# Fitting an antibody to a charged face of a GGDEF domain protein

Charged protein surfaces are awkward to bind: every charged or polar group that a binder covers gives up water and needs a suitable partner in return. The site here, on a GGDEF domain-containing protein from Bilophila wadsworthia, mixes arginine-rich helices with acidic residues and small nonpolar patches. All structures and binding changes below are computational predictions, not measurements.

Target sequence: MTDLQRDTLTRRLRLAHRDLKRRAEHDGLTGLLTRNALVRRLKPVLAGERAFFLGIMDIDDFRGINDTFGHSAGDVVLRRMGAVLQEQLGDADMASRIGGDEFVFAMPGIVGKESAESLLPRICAASFTHEDVPCPISVSIGFAAFPNDGAAFEVLHKEAGKALYHAKRQGKRQCAFYGELPEPCPRALNGMIV

Starting antibody Fv: VH: QVHLVQSGAEVKKPGASVKVSCKASGYSFLDYYMHWVRQAPGQRLEWMGWIVLVDGNTRYSQKFQDRVTITRDTSASTAYMELSSLRSEDTAVYYCALSDLNPAENQLGIWGQGTMVTVSS VL: DIVMTQSPDSLAVSLGERATINCKSSQNLFSLNHEGNSLAWYQQKPGQPPKLLFYWADIQASGVPDRFSGSGSGTDFTLTISSLQAEDVAVYYCHQNSQQLHTFGGGTKVEIK

The predicted pose of the binder on its target:
């Protein structure tokens, strides 16, 4: 009787704490991690030796989707992108929505550049439906490689952002890697901190 | 608040196809994966595949991928599962079930009542 | 392909006694992104669809009696009924949904001894 009541209360307290943690660490719209939760989970990975790619993804013409179909359609697209990232990333991988239509993900469980590149066509296979009309979703992705492109999250994030900008300038619906950009900065590649 | 109603029982001959419907009500249809799960008499549950209701993308169990087609009609809030080249081993109850696109809530919490499909000569 | 193995296949337990159901996955089900295990438990009574009991291994679904508990991590998981009641006679299934691929265990039939 008291043992059963004590066990029940302990379980309920544990579940309440976990539920509170989930709400604090996950984006309410997409269910992906918040930026801070992603960074916290990356700290031990960045302290280790396992190489991985950090990716930044933007939805191409997201403002145009909102302007044409309304903000509720934009929310549908965001929820779909969150789901499609979860469908493509493994249990060791992490994803976050860090801005309106900007997503960050880390792939310690995915080995090799080819595996990272293959995400783009799989993500772009997603679409959304507005008033029974299918509408394609297009994304652009920038990648930075740990540790070759940097050892700190903020450095990798900035570098992946530069790669993303390059992908967008090259016509969108593509990915780019920081270490392969034309005219890379030698200081950044040599670990020189500005 | 979400409720799933499936089409009625079917009797089919070997080699035929069957198409089972699952109509959803009381919610936003596009916020879910729709799954199909079957159970032969006295046997385990078998996952067949899902469809993303918002865009129609599918993923199938390796066992069924050559014979199953899952589709949806968003205007009717209905998903469909078609199984072709039926065999006696396909005699089972076929369930539809929903999981949320939000991966923190991706459990199969809402189930249809089941549709019995009997394959006999 | 992740294989889910349940044991025992059937279990006879006296009313008020503890029932223990085990589930083993062929791969680690822990998700770093969610800091939890991608495992659920279902109860199925004859002629009814499955009913969700637990998700993320140990999160209790709404309306599930407190005598049920889920535990385990990685590859080994347990569903426990602390004091079996007559209405608990059913088949119990574990289920993994890692990477949106789904596999059910073979089931454990629980009966009254």
């Amino acid at each position: 009787m008291t043992d059963l009541q004590r066990d029940t209360l302990t379980r309920r307290l544990r579940l309440a704490h976990r539920d509170l943690k989930r709400r604090a660490e996950h984006d309410g719209l997409t269910g992906l991690l918040t930026r801070n939760a992603l960074v916290r989970r990356l700290k031990p990975v960045l302290a280790g030796e396992r190489a991985f790619f950090l990716g930044i993804m933007d939805i191409d013409d997201f403002r145009g989707i909102n302007d044409t179909f309304g903000h509720s359609a934009g929310d549908v697209v965001l929820r779909r992108m969150g789901a499609v990232l979860q469908e493509q990333l493994g249990d060791a991988d992490m994803a976050s929505r860090i801005g309106g239509d900007e997503f960050v993900f880390a792939m310690p469980g995915i080995v090799g550049k080819e595996s990272a590149e293959s995400l783009l066509p799989r993500i772009c296979a997603a679409s959304f439906t507005h008033e029974d009309v299918p509408c394609p979703i297009s994304v652009s992705i920038g990648f930075a490689a740990f540790p070759n492109d940097g050892a700190a999250f903020e450095v990798l994030h900035k570098e992946a952002g530069k790669a993303l900008y390059h992908a967008k300038r090259q016509g969108k619906r593509q990915c780019a890697f920081y270490g392969e950009l034309p005219e890379p900065c030698p200081r950044a590649l040599n670990g020189m901190i500005v | 608040q979400v409720h799933l109603v499936q089409s009625g029982a079917e009797v089919k001959k070997p080699g035929a196809s069957v198409k089972v419907s699952c109509k959803a009500s009381g919610y936003s249809f596009l916020d879910y994966y729709m799954h199909w799960v079957r159970q032969a008499p006295g046997q385990r549950l078998e996952w067949m595949g899902w469809i993303v209701l918002v865009d129609g993308n599918t993923r199938y169990s390796q066992k069924f991928q050559d014979r199953v087609t899952i589709t949806r009609d968003t205007s009717a809030s209905t998903a469909y599962m078609e199984l072709s080249s039926l065999r006696s081993e396909d005699t089972a109850v076929y369930y539809c079930a929903l999981s949320d696109l939000n991966p923190a809530e991706n459990q199969l919490g809402i189930w249809g009542q089941g549709t019995m499909v009997t394959v006999s000569s | 392909d992740i294989v889910m193995t349940q044991s025992p296949d059937s279990l006879a337990v006296s009313l008020g006694e503890r029932a223990t159901i085990n589930c083993k996955s062929s791969q680690n089900l822990f998700s770093l992104n969610h800091e939890g295990n991608s495992l659920a438990w279902y109860q199925q009574k004859p002629g009814q669809p499955p009913k969700l009991l637990f998700y993320w291994a140990d999160i209790q679904a709404s309306g599930v009696p407190d005598r049920f508990s889920g535990s385990g991590s990685g590859t080994d998981f347990t569903l426990t009924i602390s004091s079996l009641q007559a209405e608990d006679v059913a088949v119990y299934y574990c289920h993994q949904n890692s990477q949106q691929l789904h596999t059910f265990g073979g089931g454990t039939k629980v009966e009254i001894k």

Antibody residues are marked VH or VL and numbered sequentially along each chain; unmarked residues belong to the target. At the start, VH covers the helix running from Arg79 to Glu87, while VL reaches Arg41 and the stretch from Gly90 to Ala95.

## The Arg41 patch and the central helix

The first variant changes VL Leu29 to Phe and VL Glu35 to Gln, both in CDR-L1. The leucine grazes Asp91, and the glutamate forms salt bridges with Lys21 and Arg41 but lies near Glu25. The predicted effect is positive, making this the best design so far. VL Phe29 still only grazes Asp91, while VL Gln35 lies against Arg41 and hydrogen-bonds to it. Relieving repulsion from Glu25 may outweigh the lost salt bridges, though neither replacement is tested alone.

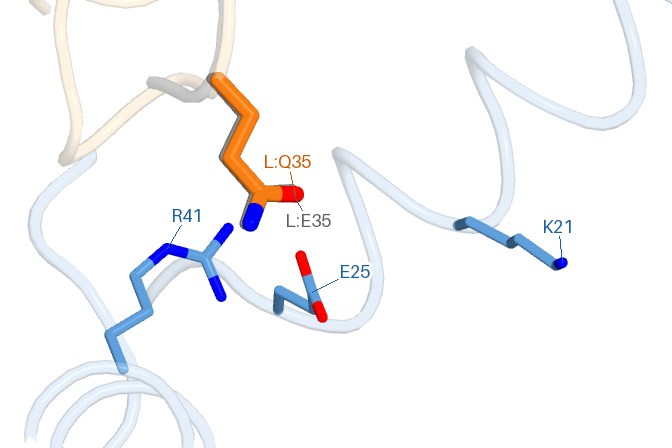
VL Glu35 to Gln near Lys21, Glu25 and Arg41, with the old side chain gray, the new one orange and target residues blue. Dashes in these pictures mark polar contacts in a single prediction; the discussion ignores those that don't recur across predictions.

Next come VH Tyr33 to Gly and VL His34 to Gly. The tyrosine, in CDR-H1, rests on Glu87 and hydrogen-bonds to it; the histidine leans on His26. This pair is predicted to diminish binding greatly, and the complex cannot be placed reliably. Removing both rings plausibly leaves gaps and loosens the loops.

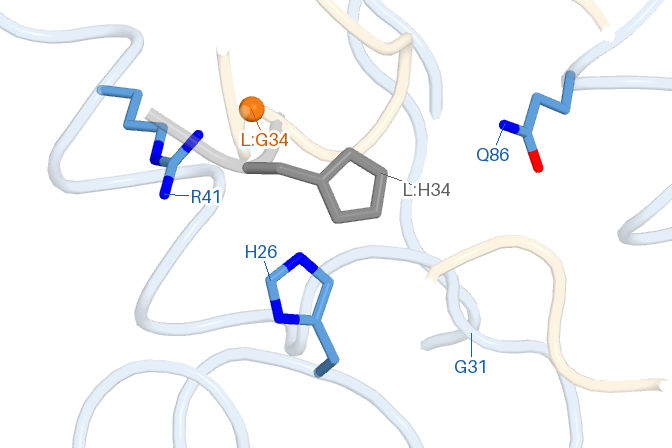
VL His34 to Gly, with His26, Gly31, Arg41 and Gln86.

Changing VH Asp31 to Trp and VL Gln35 to Pro affects the salt bridge to Arg79 and the hydrogen bond to Arg41, respectively. The result is far inferior by the score, with no dependable pose. Neither new side chain can reproduce its predecessor's polar contact, and proline may distort CDR-L1.

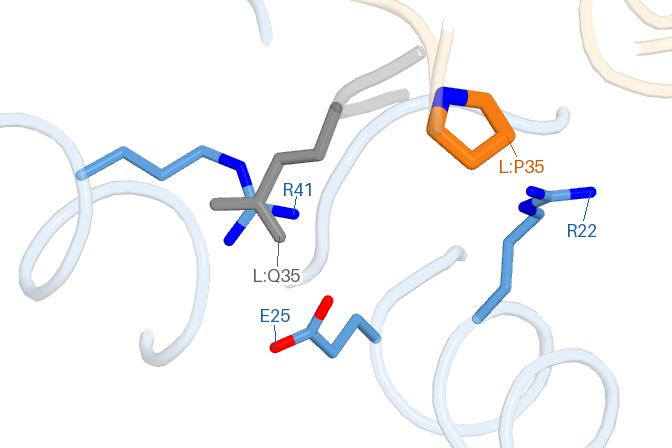
VL Gln35 to Pro, laid onto the earlier design's pose, with Arg22, Glu25 and Arg41.

Another variant combines VL Phe29 to His with VL Ser98 to Arg. The phenylalanine skims Asp91, to which the CDR-L3 serine hydrogen-bonds. It is predicted to bind much more weakly. VL Arg98 forms a salt bridge with Asp91, but VL His29 makes no lasting contact, and the VH Ser75 backbone loses a bond to Asp132. A new salt bridge is no guarantee of improvement, although either replacement could be responsible.

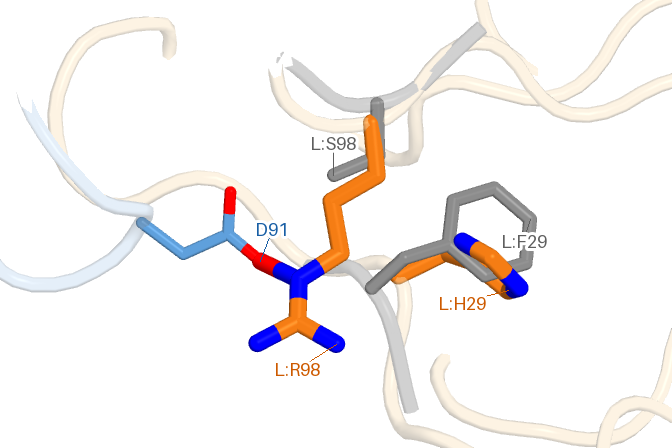
VL Ser98 to Arg and VL Phe29 to His around Asp91.

VH Tyr33 to Phe removes the hydroxyl from the ring lying on Glu87, while VH Leu101 to Pro alters a CDR-H3 residue resting on Ala83. The predicted effect is strongly negative, and the binding geometry becomes uncertain. The missing hydrogen bond, a constrained loop, or both could explain it.

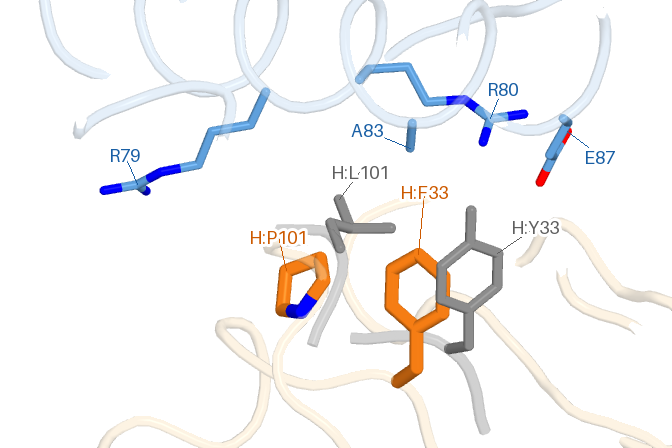
VH Tyr33 to Phe and VH Leu101 to Pro, with Arg79, Arg80, Ala83 and Glu87.

## CDR-H2 beside Arg80

VH Val52 sits against Arg80. Changing VH Val52 to Gly is predicted to weaken binding sharply. The contact disappears, as do hydrogen bonds from VH Asp55 and VH Asn57 to the backbone of Ser127 and Ala125, although VH Asn57 finds Glu87 instead. The valine probably both covers the arginine and keeps its own loop in position.

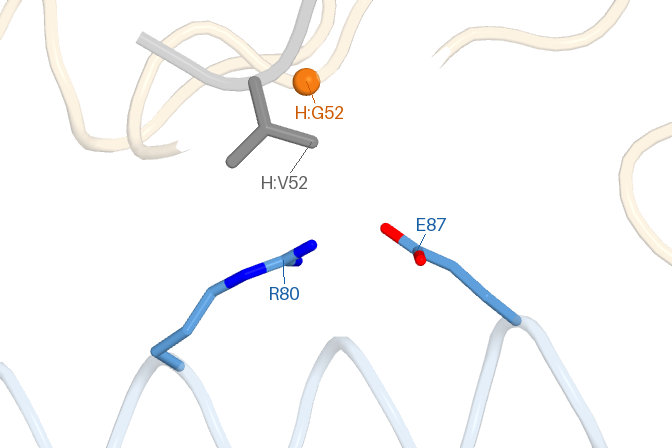
VH Val52 to Gly, with Arg80 and Glu87.

VH Asn57 to Ser shortens the side chain that bonds to the Ala125 backbone. The variant is inferior by the score. Serine merely brushes Arg80 and seems too short to keep the original bond.

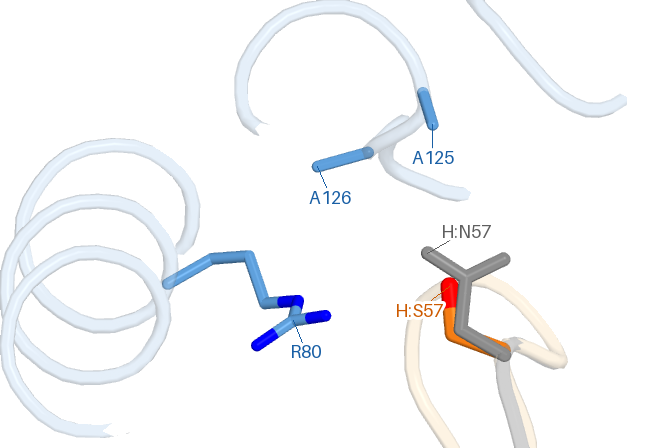
VH Asn57 to Ser, with Arg80, Ala125 and Ala126.

## CDR-L1 near Asp91

VL Phe29 to Lys puts a positive charge where the ring skims Asp91. Predicted binding is weaker. The lysine never settles on the target; VL Gln99 gains contacts with Gln88 and Leu89, but VL Ser98 loses its bond to Asp91 and VH Ser75 its bond to Asp132. Position 29 may matter more for shaping the loop than for touching the target.

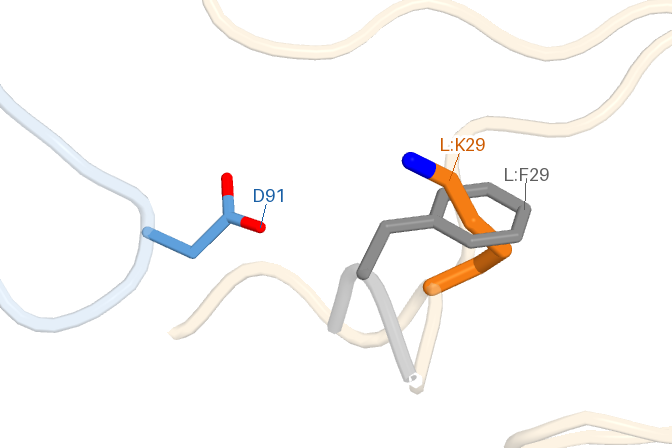
VL Phe29 to Lys near Asp91.

VL Phe29 to Val and VL Ser31 to Asp both replace residues at the fringe of Asp91. Together they are far inferior by the score. VL Asp31 hydrogen-bonds to Gln86, but VL Val29 has no stable contact, and bonds to Arg41, Ala125 and Asp132 vanish elsewhere. An added acid near Asp91, or less bulk supporting the loop, could shift the fit.

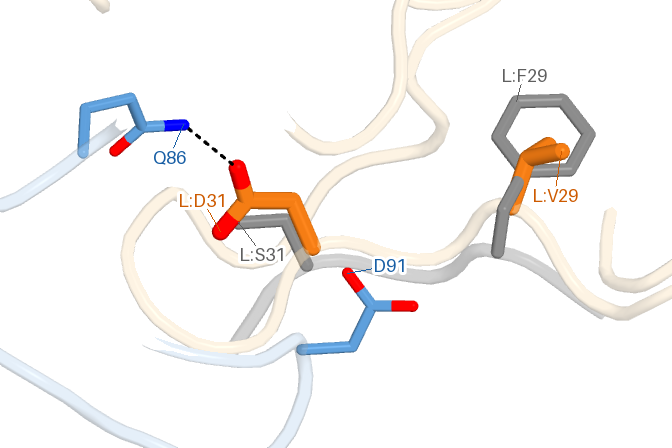
VL Ser31 to Asp and VL Phe29 to Val, with Gln86 and Asp91.

## Around His26, Gln86 and Glu87

The next variant carries VH Ala104 to Leu and VL His34 to Phe. The CDR-H3 alanine has no persistent contact, while the histidine rests on His26. The pair is predicted to boost binding, and both replacements are carried forward. VH Leu104 reaches Arg22, Arg23 and His26, and VL Phe34 stays against His26, although a bond from the VL Asn33 backbone to His26 is lost. Nonpolar groups likely suit this ring and the hydrocarbon stems of the arginines, but the credit cannot be divided.

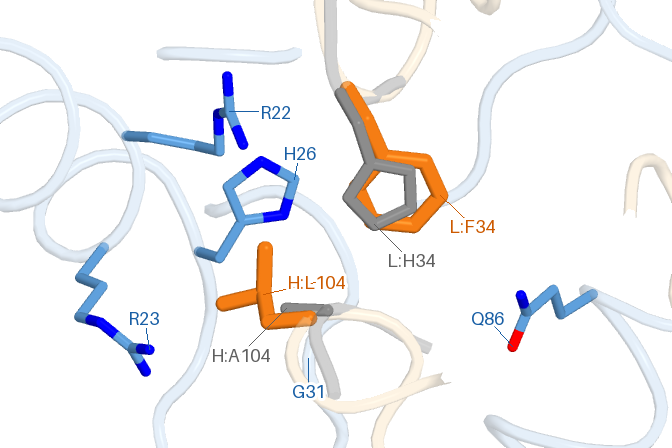
VL His34 to Phe and VH Ala104 to Leu, with Arg22, Arg23, His26, Gly31 and Gln86.

VH Asn102 to Gln is paired with VL Asn33 to Val. The former asparagine brushes Gly28, Thr30 and Gly31; the latter lies against Leu33 and Met94 and bonds to the Ala95 backbone. Much weaker binding is predicted. VH Gln102 settles against Thr30 and Gly31, and VL Val33 keeps the nonpolar contacts, but the Ala95 bond goes, along with one from VH Arg59 to the Glu87 backbone. Covering a backbone polar group without a partner may be part of the cost.

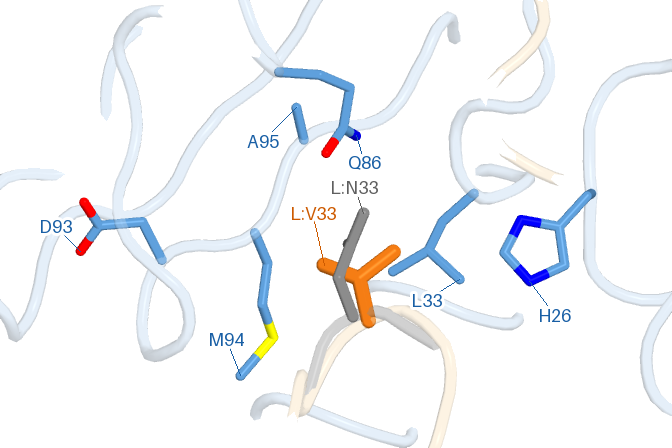
VL Asn33 to Val, with His26, Leu33, Gln86, Asp93, Met94 and Ala95.

VH Tyr33 to Leu, on its own, replaces the ring and hydroxyl that engage Glu87. The predicted effect is strongly negative. Leucine hardly reaches Glu87, and the contacts of VH Arg59 with Glu87 and VL Gln99 with Gly90 also disappear. Every replacement tried here lacks the hydroxyl, suggesting that tyrosine's reach and hydrogen bond work together.

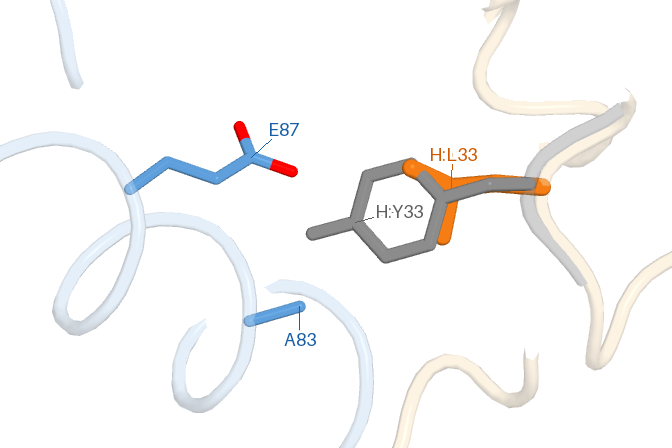
VH Tyr33 to Leu, with Ala83 and Glu87.

VL Asn33 to Gln lengthens the amide lying by Leu33, Met94 and Ala95. This variant is predicted to bind more tightly and becomes the best design so far. Glutamine preserves those contacts, adds a hydrogen bond to Gln86, and bonds to Arg41 through its backbone, while VL Gln100 leaves Glu87. The extra methylene apparently reaches another partner while retaining the polarity that valine lacks.

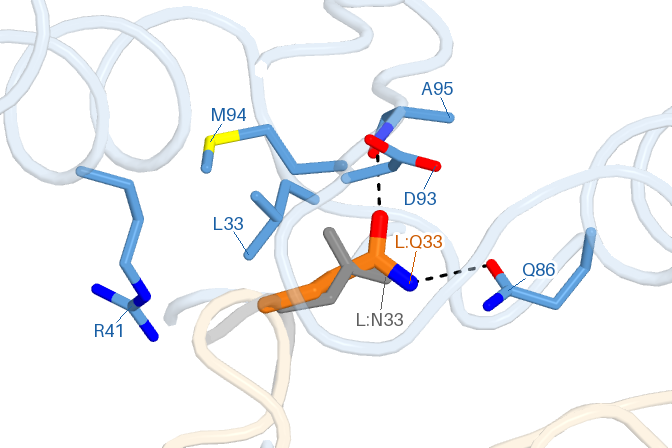
VL Asn33 to Gln, with Leu33, Arg41, Gln86, Asp93, Met94 and Ala95.

## The rim from Glu87 to Ala92

VH Trp50 to Glu alters a ring resting on Glu87. It comes with VL Leu32 to Ile, at a residue that touches Ala92 and bonds through its backbone to Arg41 and Asp91. Predicted binding is essentially unchanged, so neither is kept. VL Ile32 retains those contacts, while VH Glu50 has no regular partner. New contacts from VL Gln100 to Glu87 and VH Val54 to Thr129 may offset the missing ring.

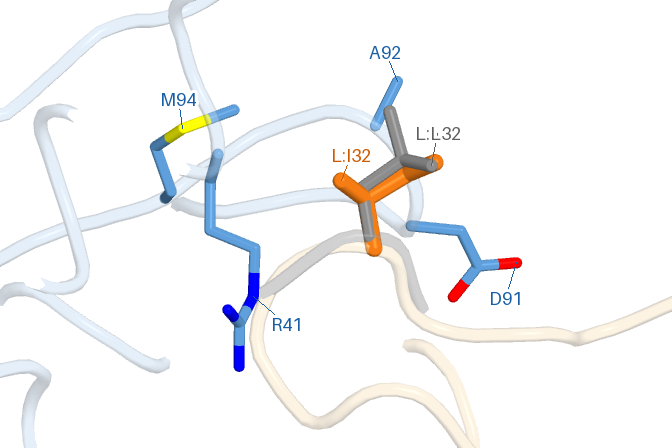
VL Leu32 to Ile, with Arg41, Asp91, Ala92 and Met94.

VL Ser98 to Gln enlarges a hydrogen-bond partner of Asp91. The predicted effect is neutral, and serine stays. Glutamine keeps the bond and adds surface contact, and VL Gln99 touches Leu89, but these additions seem worth little.

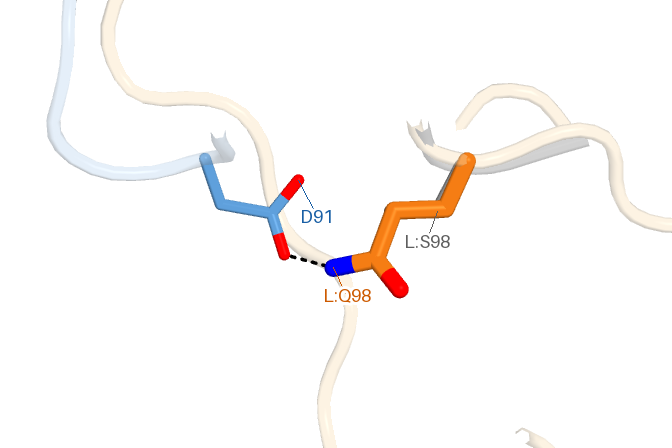
VL Ser98 to Gln beside Asp91.

VH Asn102 to Val and VL Ser31 to Arg change residues that lightly touch the Thr30 loop and Asp91, respectively. The combination is predicted to diminish binding. VH Val102 rests on Thr30, and VL Arg31 gains a hydrogen bond to Gln86 and a salt bridge with Asp91, while VL Asp66 loses packing against Arg12. These contacts do not readily explain the decline.

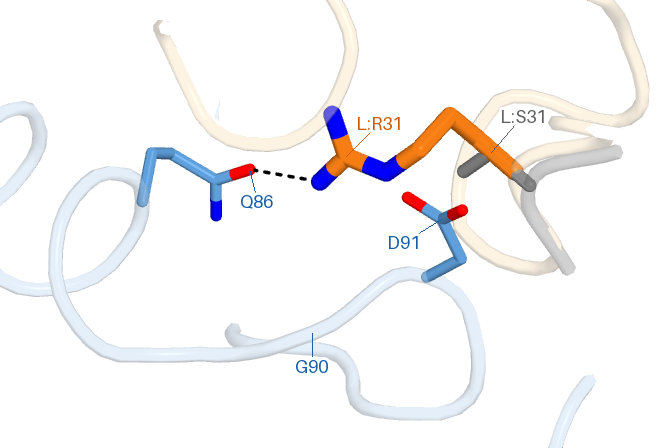
VL Ser31 to Arg, with Gln86, Gly90 and Asp91.

## What the target wants from a binder

The best design overall combines VH Leu104 with VL Phe29, Gln33, Phe34 and Gln35. It is predicted to bind far more tightly than the start, with a confidently modelled interface.

Final Fv: VH: QVHLVQSGAEVKKPGASVKVSCKASGYSFLDYYMHWVRQAPGQRLEWMGWIVLVDGNTRYSQKFQDRVTITRDTSASTAYMELSSLRSEDTAVYYCALSDLNPLENQLGIWGQGTMVTVSS VL: DIVMTQSPDSLAVSLGERATINCKSSQNFFSLQFQGNSLAWYQQKPGQPPKLLFYWADIQASGVPDRFSGSGSGTDFTLTISSLQAEDVAVYYCHQNSQQLHTFGGGTKVEIK

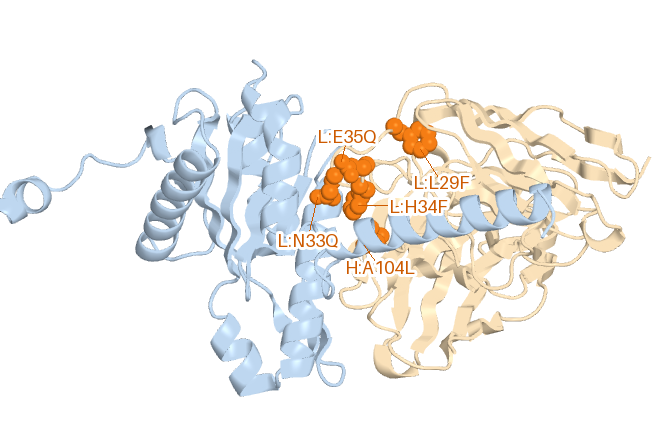
The whole final complex, with the target pale blue, the binder pale orange and side chains that differ from the start as orange spheres.

The predictions favor keeping VH Tyr33 on Glu87, VH Val52 against Arg80 and VH Asn57 within reach of the Ala125 backbone. Acidic residues at VH 31 and 55 and VL 58 and 66 pair with arginines in the final model, though none is tested alone.

They also favor glutamine at VL 33, where nonpolar contact and hydrogen bonding meet. With evidence only from paired replacements, they support a neutral amide at VL 35, between opposite charges, and nonpolar bulk at VH 104 and VL 34 around His26. VL 29 appears to suit a large hydrophobic side chain, while VL 98 accepts either serine or glutamine.

The modelled results argue against shrinking the VH anchors, introducing glycine or proline into contact loops, and adding charges around Asp91, where even variants that form a salt bridge fare worse.